Nanobody variants against the putative HNH nuclease YajD

A helical leucine sits at the center of this site on YajD from Brochothrix thermosphacta, with side chains from the nanobody's CDR1 and CDR2 gathered around it. All structures and binding outcomes here are computed predictions, and none comes from an assay.

Target: MVMFMINRITIEHNKVVKEKTNEQKRSEYYKSYNKYRNETASEYVKFYKSQKWVNMRAFVMAQNNWICQHCLLNEHVVHADVVDHIVPSRVDWSKRLELTNLQSLCDSCHKVKTLEDKKKYGL

Starting nanobody (VHH): QLQLVESGGGLVQAGGSMRLSCAASGFTGNYIMGWHRQAPGKQRELVAKINVGFITYDDSVKGRFTISRDNTKNTVYLQMNSLKVEDTAVYYCAAYQYANRKLRDYWGQGTQVTVSS

Co-folded model of the target and the binder:
Amino acid sequence: MVMFMINRITIEHNKVVKEKTNEQKRSEYYKSYNKYRNETASEYVKFYKSQKWVNMRAFVMAQNNWICQHCLLNEHVVHADVVDHIVPSRVDWSKRLELTNLQSLCDSCHKVKTLEDKKKYGL
Amino acid sequence: QLQLVESGGGLVQAGGSMRLSCAASGFTGNYIMGWHRQAPGKQRELVAKINVGFITYDDSVKGRFTISRDNTKNTVYLQMNSLKVEDTAVYYCAAYQYANRKLRDYWGQGTQVTVSS
Repeated sequence: MVMFMINRITIEHNKVVKEKTNEQKRSEYYKSYNKYRNETASEYVKFYKSQKWVNMRAFVMAQNNWICQHCLLNEHVVHADVVDHIVPSRVDWSKRLELTNLQSLCDSCHKVKTLEDKKKYGL
Repeated sequence: QLQLVESGGGLVQAGGSMRLSCAASGFTGNYIMGWHRQAPGKQRELVAKINVGFITYDDSVKGRFTISRDNTKNTVYLQMNSLKVEDTAVYYCAAYQYANRKLRDYWGQGTQVTVSS
């Protein structure tokens, strides 16, 4: 489901350190980190709720007859549950709407692909 | 009219390289593309298949052959490197599409690849 894909957009933390007391340095770091994290998550949530994404997801599902494309390659007809980014959107945001970067998968194949992406991209 | 048109076969020396192309026309929606081959006296066997983000290779060609697809030209390619005499066969382009509750297959005319020692 699209909601599960949005939930995978957690971003690595960036640290900001300034010449201040240790307590001030720690406090400012956590404040900057929380702001960065919230802003990034909001952009991803906005995208996955957008009409552009909803329309593209529907188009991909229809084009693929609601069948998991990995299972179909192996000659098994299995209902697709999600539209998956071949290159994850948090790895390359510019490919988030490219038709050639989108595929329909069942939940089982999506879980396997997610684990493979974690290894491949260091996520 | 659904068509698959192959090109690129011929004679090549062992250790050499060759690239096959197959242009598809008349297909709507998503379809799998791939290559099979048939050596003299043998059954036709899978070489490689590609569907969107997934690729399957026969073990005998892994590391030497690469399948790729240009969706803007509806063309699939088979780059064959480090060719062996055992790769000699007629190579067939194939397309597979799910329609009317059945996975249907379509085939090109075949192109001869001959690898000389």

Numbering is sequential along each chain and follows no antibody scheme. The central leucine is target Leu73. CDR2 also reaches the target strand carrying Gln103 and Leu105, while CDR3 lies along target loop residues Asn65, Ile67, Glu75 and Val77. Each step is compared with the parent, the best design up to that point.

Step 1. Asn51Arg replaces a CDR2 residue that hydrogen-bonds to the backbone and side chain of target Gln69 and rests against Leu73. Asn51Arg / YajD: predicted to be strongly unfavorable. No reliable binding arrangement emerges. Arginine is probably too long for a place where a short amide reaches the target backbone. The starting design remains the parent.

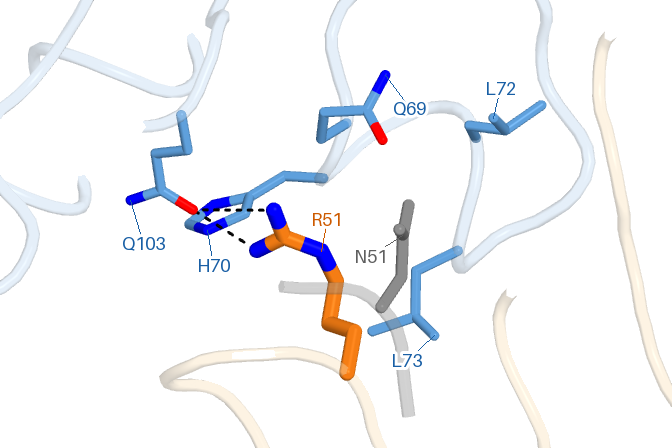
Asn51Arg beside target Gln69, His70, Leu72 and Leu73, with the old side chain gray, the new one orange and target residues blue. Each close-up shows one of several predicted models, with close polar atoms joined by dashes; some don't hold up in repeat predictions, and the text doesn't count them.

Step 2. Gly29Tyr adds a ring in CDR1, where glycine only grazes target Gln63. In this variant, the binder's predicted hold on the target is about unchanged. The tyrosine lies against target Gln63 and Leu99, but this added contact apparently contributes little. Gly29 stays.

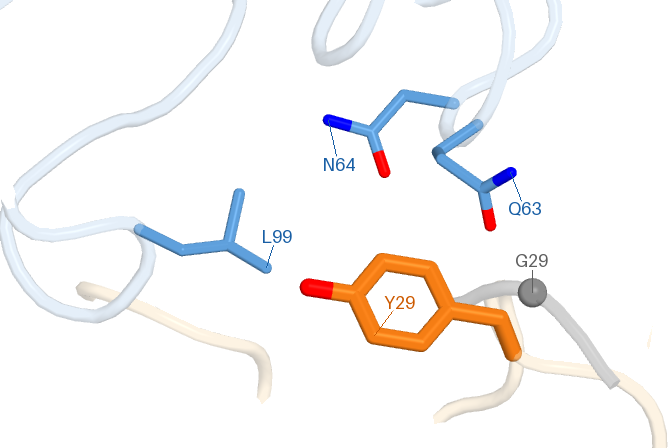
Gly29Tyr with target Gln63, Asn64 and Leu99.

Step 3. Ile32Val shortens a CDR1 side chain that sits on target Leu72 and Leu73. The Ile32Val variant is predicted to bind the target better. Valine keeps both leucines, and binder Asn30 and Val52 now meet target Gln69. Removing one carbon may let the neighboring loops settle closer to the helix. Val32 is carried forward.

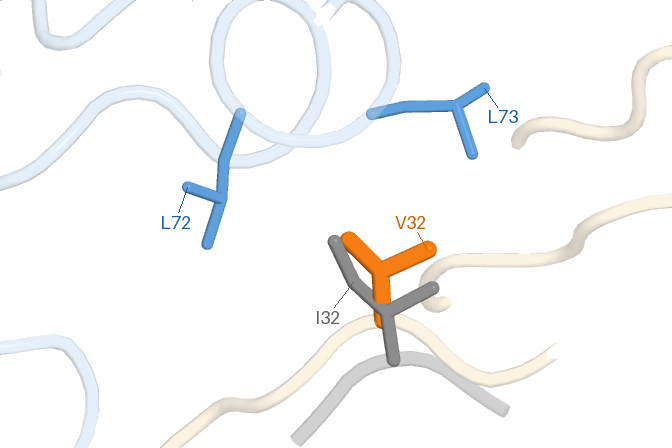
Ile32Val with target Leu72 and Leu73.

Step 4. Tyr96Leu changes a CDR3 residue that has no consistent contact with the target. Note: Tyr96Leu is expected to strengthen the complex. Leucine rests against target Glu75, which loses its salt bridge to binder Lys49 and its contact with binder Leu103. The smaller side chain may fit better along the glutamate's carbon stem, and the salt bridge appears dispensable. Leu96 joins Val32 in the parent.

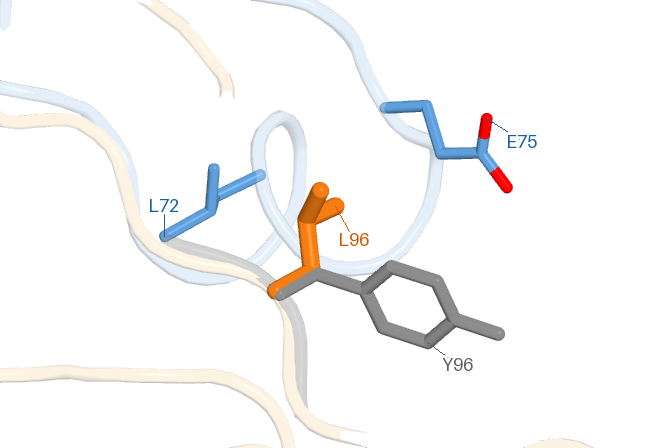
Tyr96Leu with target Leu72 and Glu75.

Step 5. Lys49His/Tyr98Asn alters CDR2 and CDR3. Binder Lys49 lies along target Leu73 and hydrogen-bonds to its backbone, while binder Tyr98 covers target Ile67 and Val77 and bonds to Asn65 through its own backbone. Lys49His/Tyr98Asn against YajD: computed to be highly unfavorable. The binder's placement becomes uncertain. Losing the lysine's reach or the tyrosine's broad face could each be responsible, and neither substitution is kept.

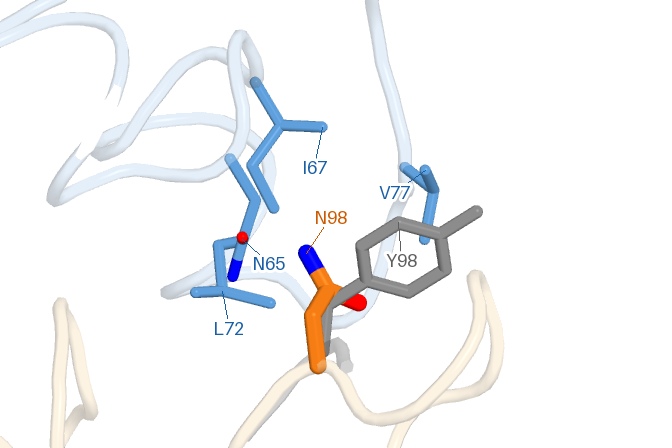
Tyr98Asn, overlaid on the parent's pose, with target Asn65, Ile67, Leu72 and Val77.

Step 6. Val52Arg/Phe54Leu falls within CDR2, where Val52 touches target Gln69, Ile86 and Gln103, and Phe54 touches target His70, Gln103 and Leu105. In this variant, the binder's modelled hold is much weaker. The pose shifts: Arg52 bonds to the backbone of target Leu99, Leu54 meets target His70 and Leu73, and binder Gly53 loses its backbone hydrogen bond to target Gln103. The pair seems to draw CDR2 off the strand, and the parent stands.

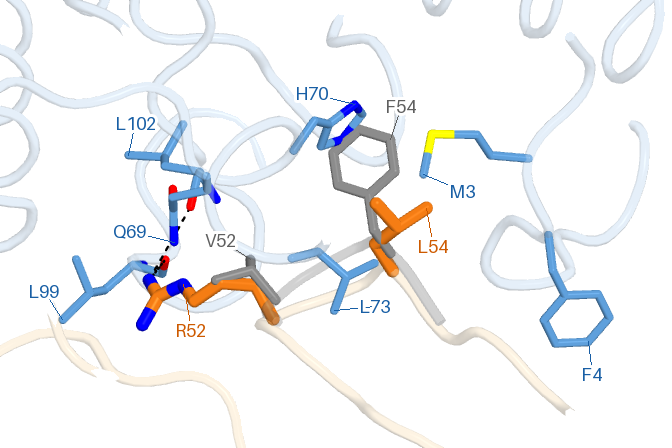
Val52Arg/Phe54Leu with target residues including Gln69, His70, Leu73 and Leu99.

Step 7. Lys49Thr changes only the binder lysine that contacts the side chain and backbone of target Leu73. The Lys49Thr variant is predicted to bind far worse. It yields no trustworthy complex. Threonine is probably too short to supply both a carbon chain beside the leucine and a donor at its carbonyl. Lys49 stays.

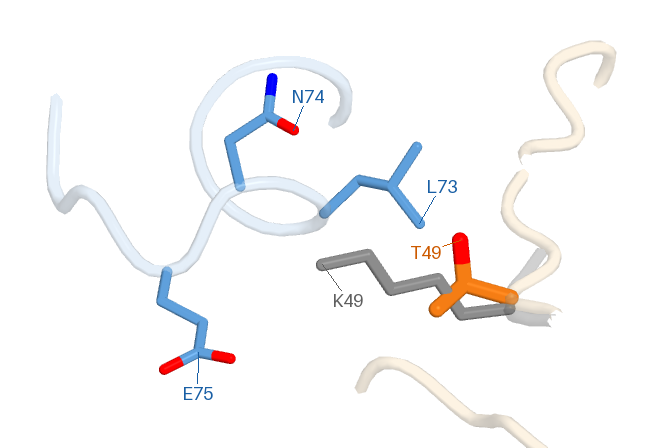
Lys49Thr, overlaid on the parent's pose, with target Leu73, Asn74 and Glu75.

Step 8. Val32Trp/Asn51Asp replaces the valine on target Leu72 and Leu73, along with the asparagine that touches Leu73 and bonds to the target's Gln69 backbone. Note: the pair is expected to weaken the complex greatly. No dependable pose results. Tryptophan may crowd the helix, and aspartate cannot donate a hydrogen bond to a backbone carbonyl, though the two effects cannot be separated. Both are dropped.

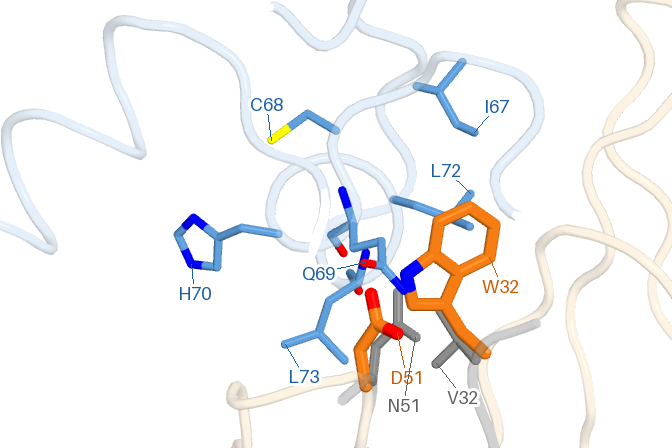
Val32Trp/Asn51Asp, overlaid on the parent's pose, with target residues including Gln69, Leu72 and Leu73.

Step 9. Asn30Leu/Asn51Met makes two binder amides hydrophobic. Asn30 in CDR1 shares a backbone hydrogen bond with target Gln63 and touches Asn64 and Gln69, while Asn51 holds the target's Gln69 backbone beside Leu73. Asn30Leu/Asn51Met against YajD: predicted to be very unfavorable. Leu30 contacts target Asn64, Ile67, Gln69 and Leu72, and Met51 contacts Gln69 and Leu72, but both hydrogen bonds disappear. Binder Val52 and Gly53 also leave target Gln103. Nonpolar contact seems a poor replacement for these polar anchors, and the parent is retained.

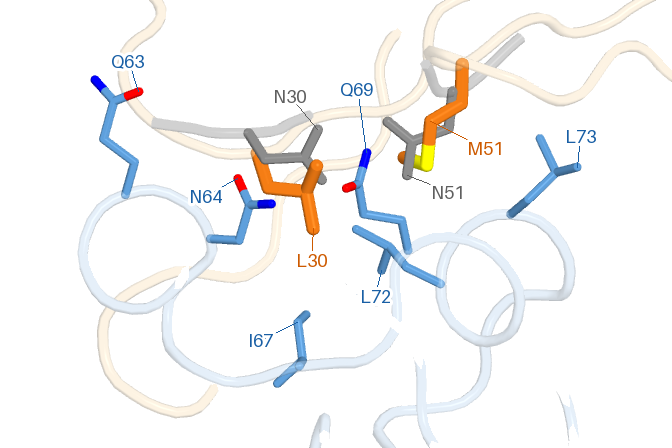
Asn30Leu/Asn51Met with target Gln63, Asn64, Ile67, Gln69, Leu72 and Leu73.

Step 10. Val32Leu/Lys49Phe changes the valine beside target Leu72 and Leu73 and the lysine bonded to the Leu73 backbone. In this variant, the binder's computed hold is far weaker. Its position on the target is unresolved. Phenylalanine has no side-chain donor for that backbone, and leucine may add unwelcome bulk where valine outperforms isoleucine. Neither is carried forward.

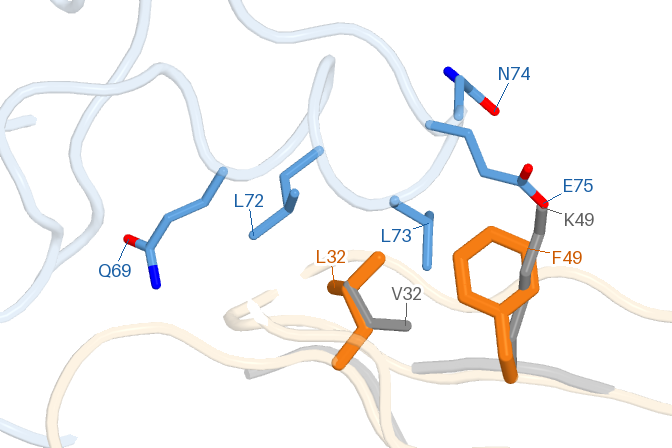
Val32Leu/Lys49Phe, overlaid on the parent's pose, with target Gln69, Leu72, Leu73, Asn74 and Glu75.

Step 11. Lys49Trp/Tyr98Val replaces the lysine at target Leu73 and the tyrosine at target Asn65, Ile67 and Val77. The variant is expected to bind much worse. No convincing arrangement is found. A rigid indole probably cannot mimic the lysine, and valine offers less surface than tyrosine. Since Tyr98 changes only alongside Lys49, its own importance is uncertain. The parent keeps both.

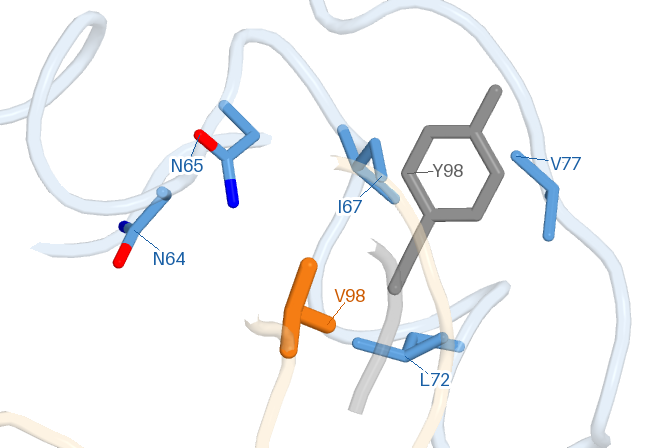
Tyr98Val with target Asn64, Asn65, Ile67, Leu72 and Val77.

Step 12. Phe54Asn removes the CDR2 ring that spans target His70, Gln103 and Leu105. Note: Phe54Asn is expected to weaken the complex severely. Asparagine touches target His70 and Leu73, binder Val52 and Gly53 lose target Gln103, and binder Asn30 loses its bond to target Gln63. A small amide apparently cannot bridge helix and strand. Phe54 stays.

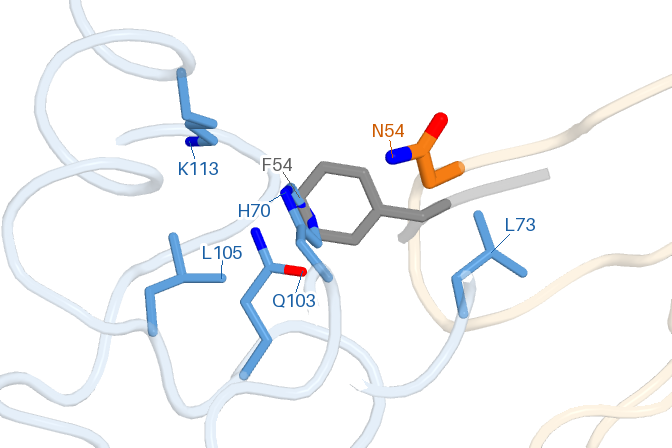
Phe54Asn with target His70, Leu73, Gln103, Leu105 and Lys113.

Step 13. Leu103Tyr enlarges a binder CDR3 residue that leans on target Val77. Leu103Tyr / YajD: modelled as strongly unfavorable. The binder cannot be placed with confidence, so no contacts explain the result. The ring or its hydroxyl may be hard to accommodate in this parent, which keeps its leucine.

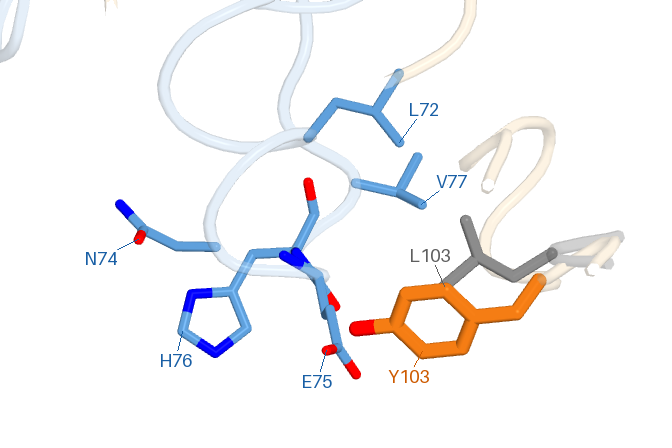
Leu103Tyr, overlaid on the parent's pose, with target Leu72, Asn74, Glu75, His76 and Val77.

Step 14. Phe54Arg puts a long, charged side chain in place of the ring on target His70, Gln103 and Leu105. In the Phe54Arg variant, the binder's predicted hold is roughly unchanged. Arginine touches and hydrogen-bonds to target His70 and forms a salt bridge with target Glu116. Binder Asn30 and Gly53 lose their bonds to target Gln63 and Gln103, and binder Val52 leaves target Ile86. The new polar links plausibly offset those losses. The parent keeps Phe54.

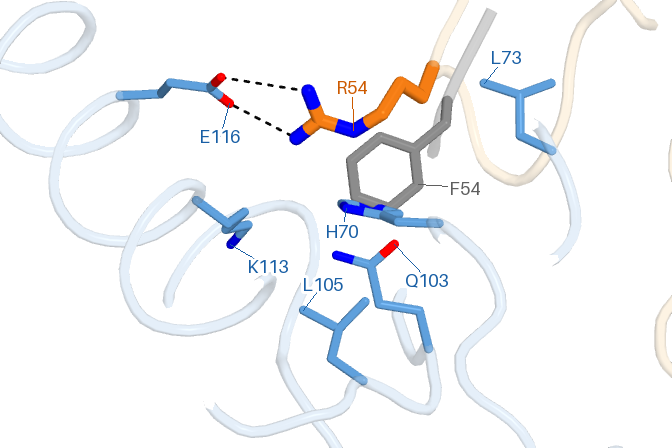
Phe54Arg with target His70, Gln103, Leu105, Lys113 and Glu116.

Step 15. Phe54Thr places a short, branched residue where the same ring meets target His70, Gln103 and Leu105. The Phe54Thr variant is computed to bind far worse. Threonine bonds to target His70 and touches Leu73, while binder Val52 and Gly53 lose target Gln103. Binder Asn30 trades target Gln69 for a bond to Asn64, and binder Leu103 regains target Glu75. A bond to His70 seems insufficient without arginine's reach to Glu116. The substitution is dropped.

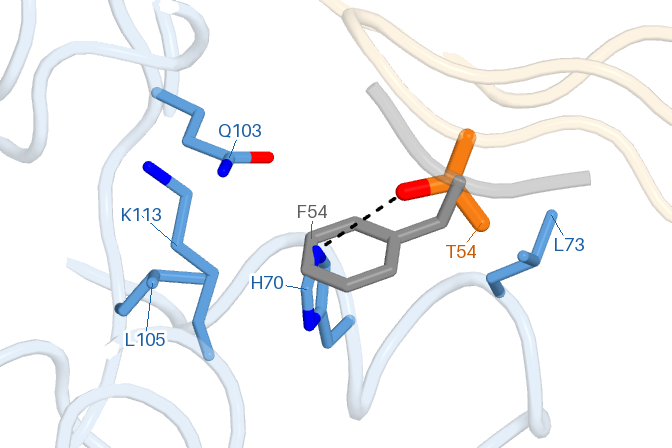
Phe54Thr with target His70, Leu73, Gln103, Leu105 and Lys113.

Step 16. Val52Gly/Leu103Phe removes the CDR2 side chain on target Gln69, Ile86 and Gln103 and enlarges the CDR3 residue on target Val77. Note: the pair is expected to strengthen the complex greatly. Gly52 only brushes the valine's former partners, while Phe103 contacts target Arg8, Glu75 and Val77. Binder Asn51 gains a bond to the side chain of target Gln69, Asn30 reaches target Leu72, and Phe54 reaches target Lys113, although Tyr98 loses its bond to target Asn65. Glycine may let CDR2 sit closer while the ring extends CDR3's coverage, but neither can be credited alone. Both enter the parent.

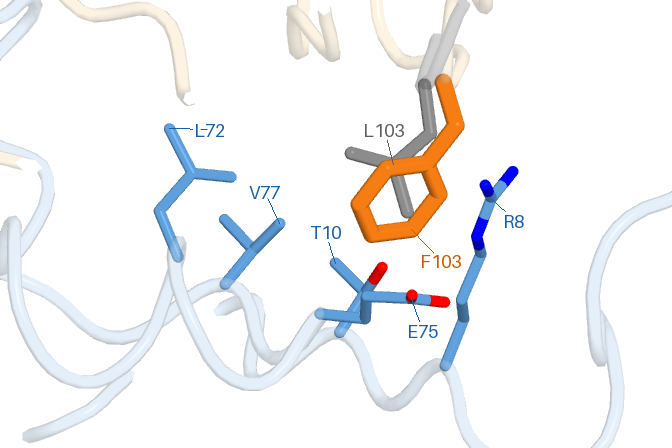
Leu103Phe, with the earlier binder overlaid on the variant's pose, beside target Arg8, Thr10, Leu72, Glu75 and Val77.

Step 17. Gly52Ala/Leu96His adds a methyl where glycine skims target Gln69, Ile86 and Gln103, and replaces the leucine on target Glu75. Gly52Ala/Leu96His against YajD: predicted to be highly unfavorable. The complex has no well-defined geometry. The methyl may crowd a closely seated CDR2, or histidine's ring may fit poorly beside Glu75. The parent is unchanged.

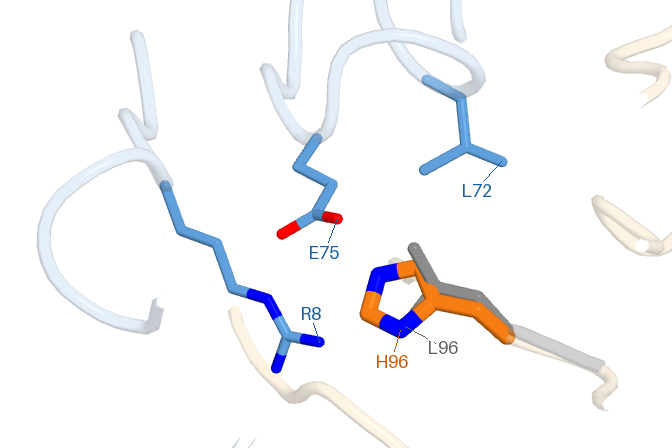
Leu96His, overlaid on the parent's pose, with target Arg8, Leu72 and Glu75.

Step 18. Phe103Asn swaps the binder ring on target Arg8, Glu75 and Val77 for a small amide. In this variant, the binder's expected hold is much weaker. No credible pose remains. Asparagine probably lacks the nonpolar surface needed to cover the valine and the stems of the charged residues. Phe103 stays.

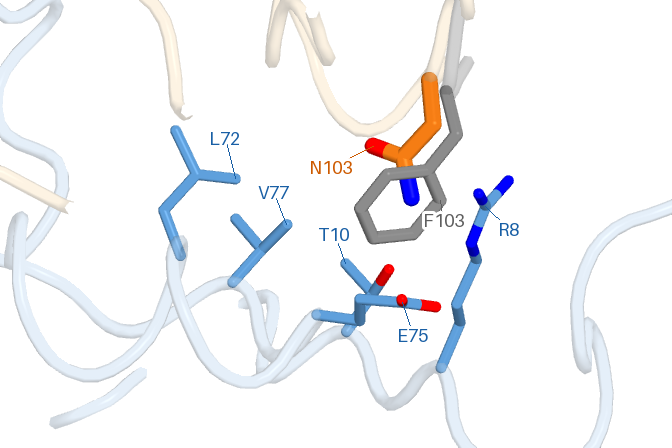
Phe103Asn, overlaid on the parent's pose, with target Arg8, Thr10, Leu72, Glu75 and Val77.

The highest-ranked design is the step 16 variant, Ile32Val/Val52Gly/Tyr96Leu/Leu103Phe. It is predicted to bind far better than the start, and its interface is modelled with confidence.

Final nanobody: QLQLVESGGGLVQAGGSMRLSCAASGFTGNYVMGWHRQAPGKQRELVAKINGGFITYDDSVKGRFTISRDNTKNTVYLQMNSLKVEDTAVYYCAALQYANRKFRDYWGQGTQVTVSS

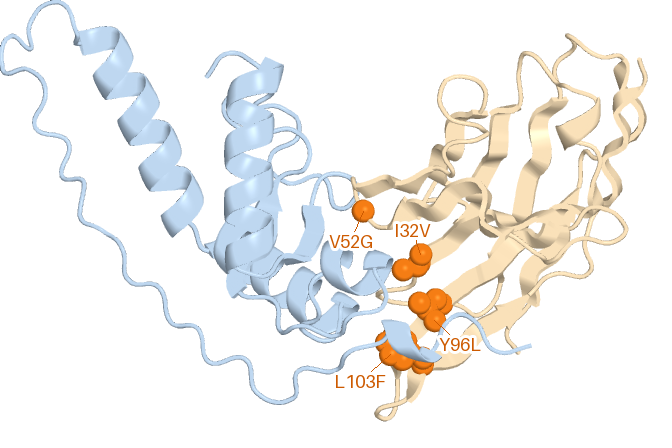
The whole final complex, with the target pale blue, the binder pale orange and side chains that differ from the start as orange spheres.

At the target helix, the predictions favor compact nonpolar contact combined with hydrogen bonds to the backbone. Binder Val32 suits target Leu72 and Leu73, the long Lys49 reaches the Leu73 backbone, and the short Asn51 bonds to target Gln69. Binder Asn30 adds bonds to the target backbone at Gln63, Asn64 and Ile67.

Toward the strand, they favor glycine at binder position 52, at least alongside Phe103, with Gly53 bonded to target Gln103. Position 54 needs reach: phenylalanine spans target His70 and Leu105, and arginine does about as well with a salt bridge to target Glu116. In CDR3, they favor Leu96 against target Glu75 and Phe103 across target Arg8, Glu75 and Val77. Binder Tyr98 covers target Ile67 and Val77, and binder Asp105 pairs with target Arg8.

The predictions argue against replacing binder Lys49 or Asn51, placing short polar residues at 54, or using asparagine at 103. Tyrosine at 103 also fares poorly, though it is tried only with Val52. Added bulk at 32 or 52 looks risky, with the caveat that most of that evidence comes from paired substitutions.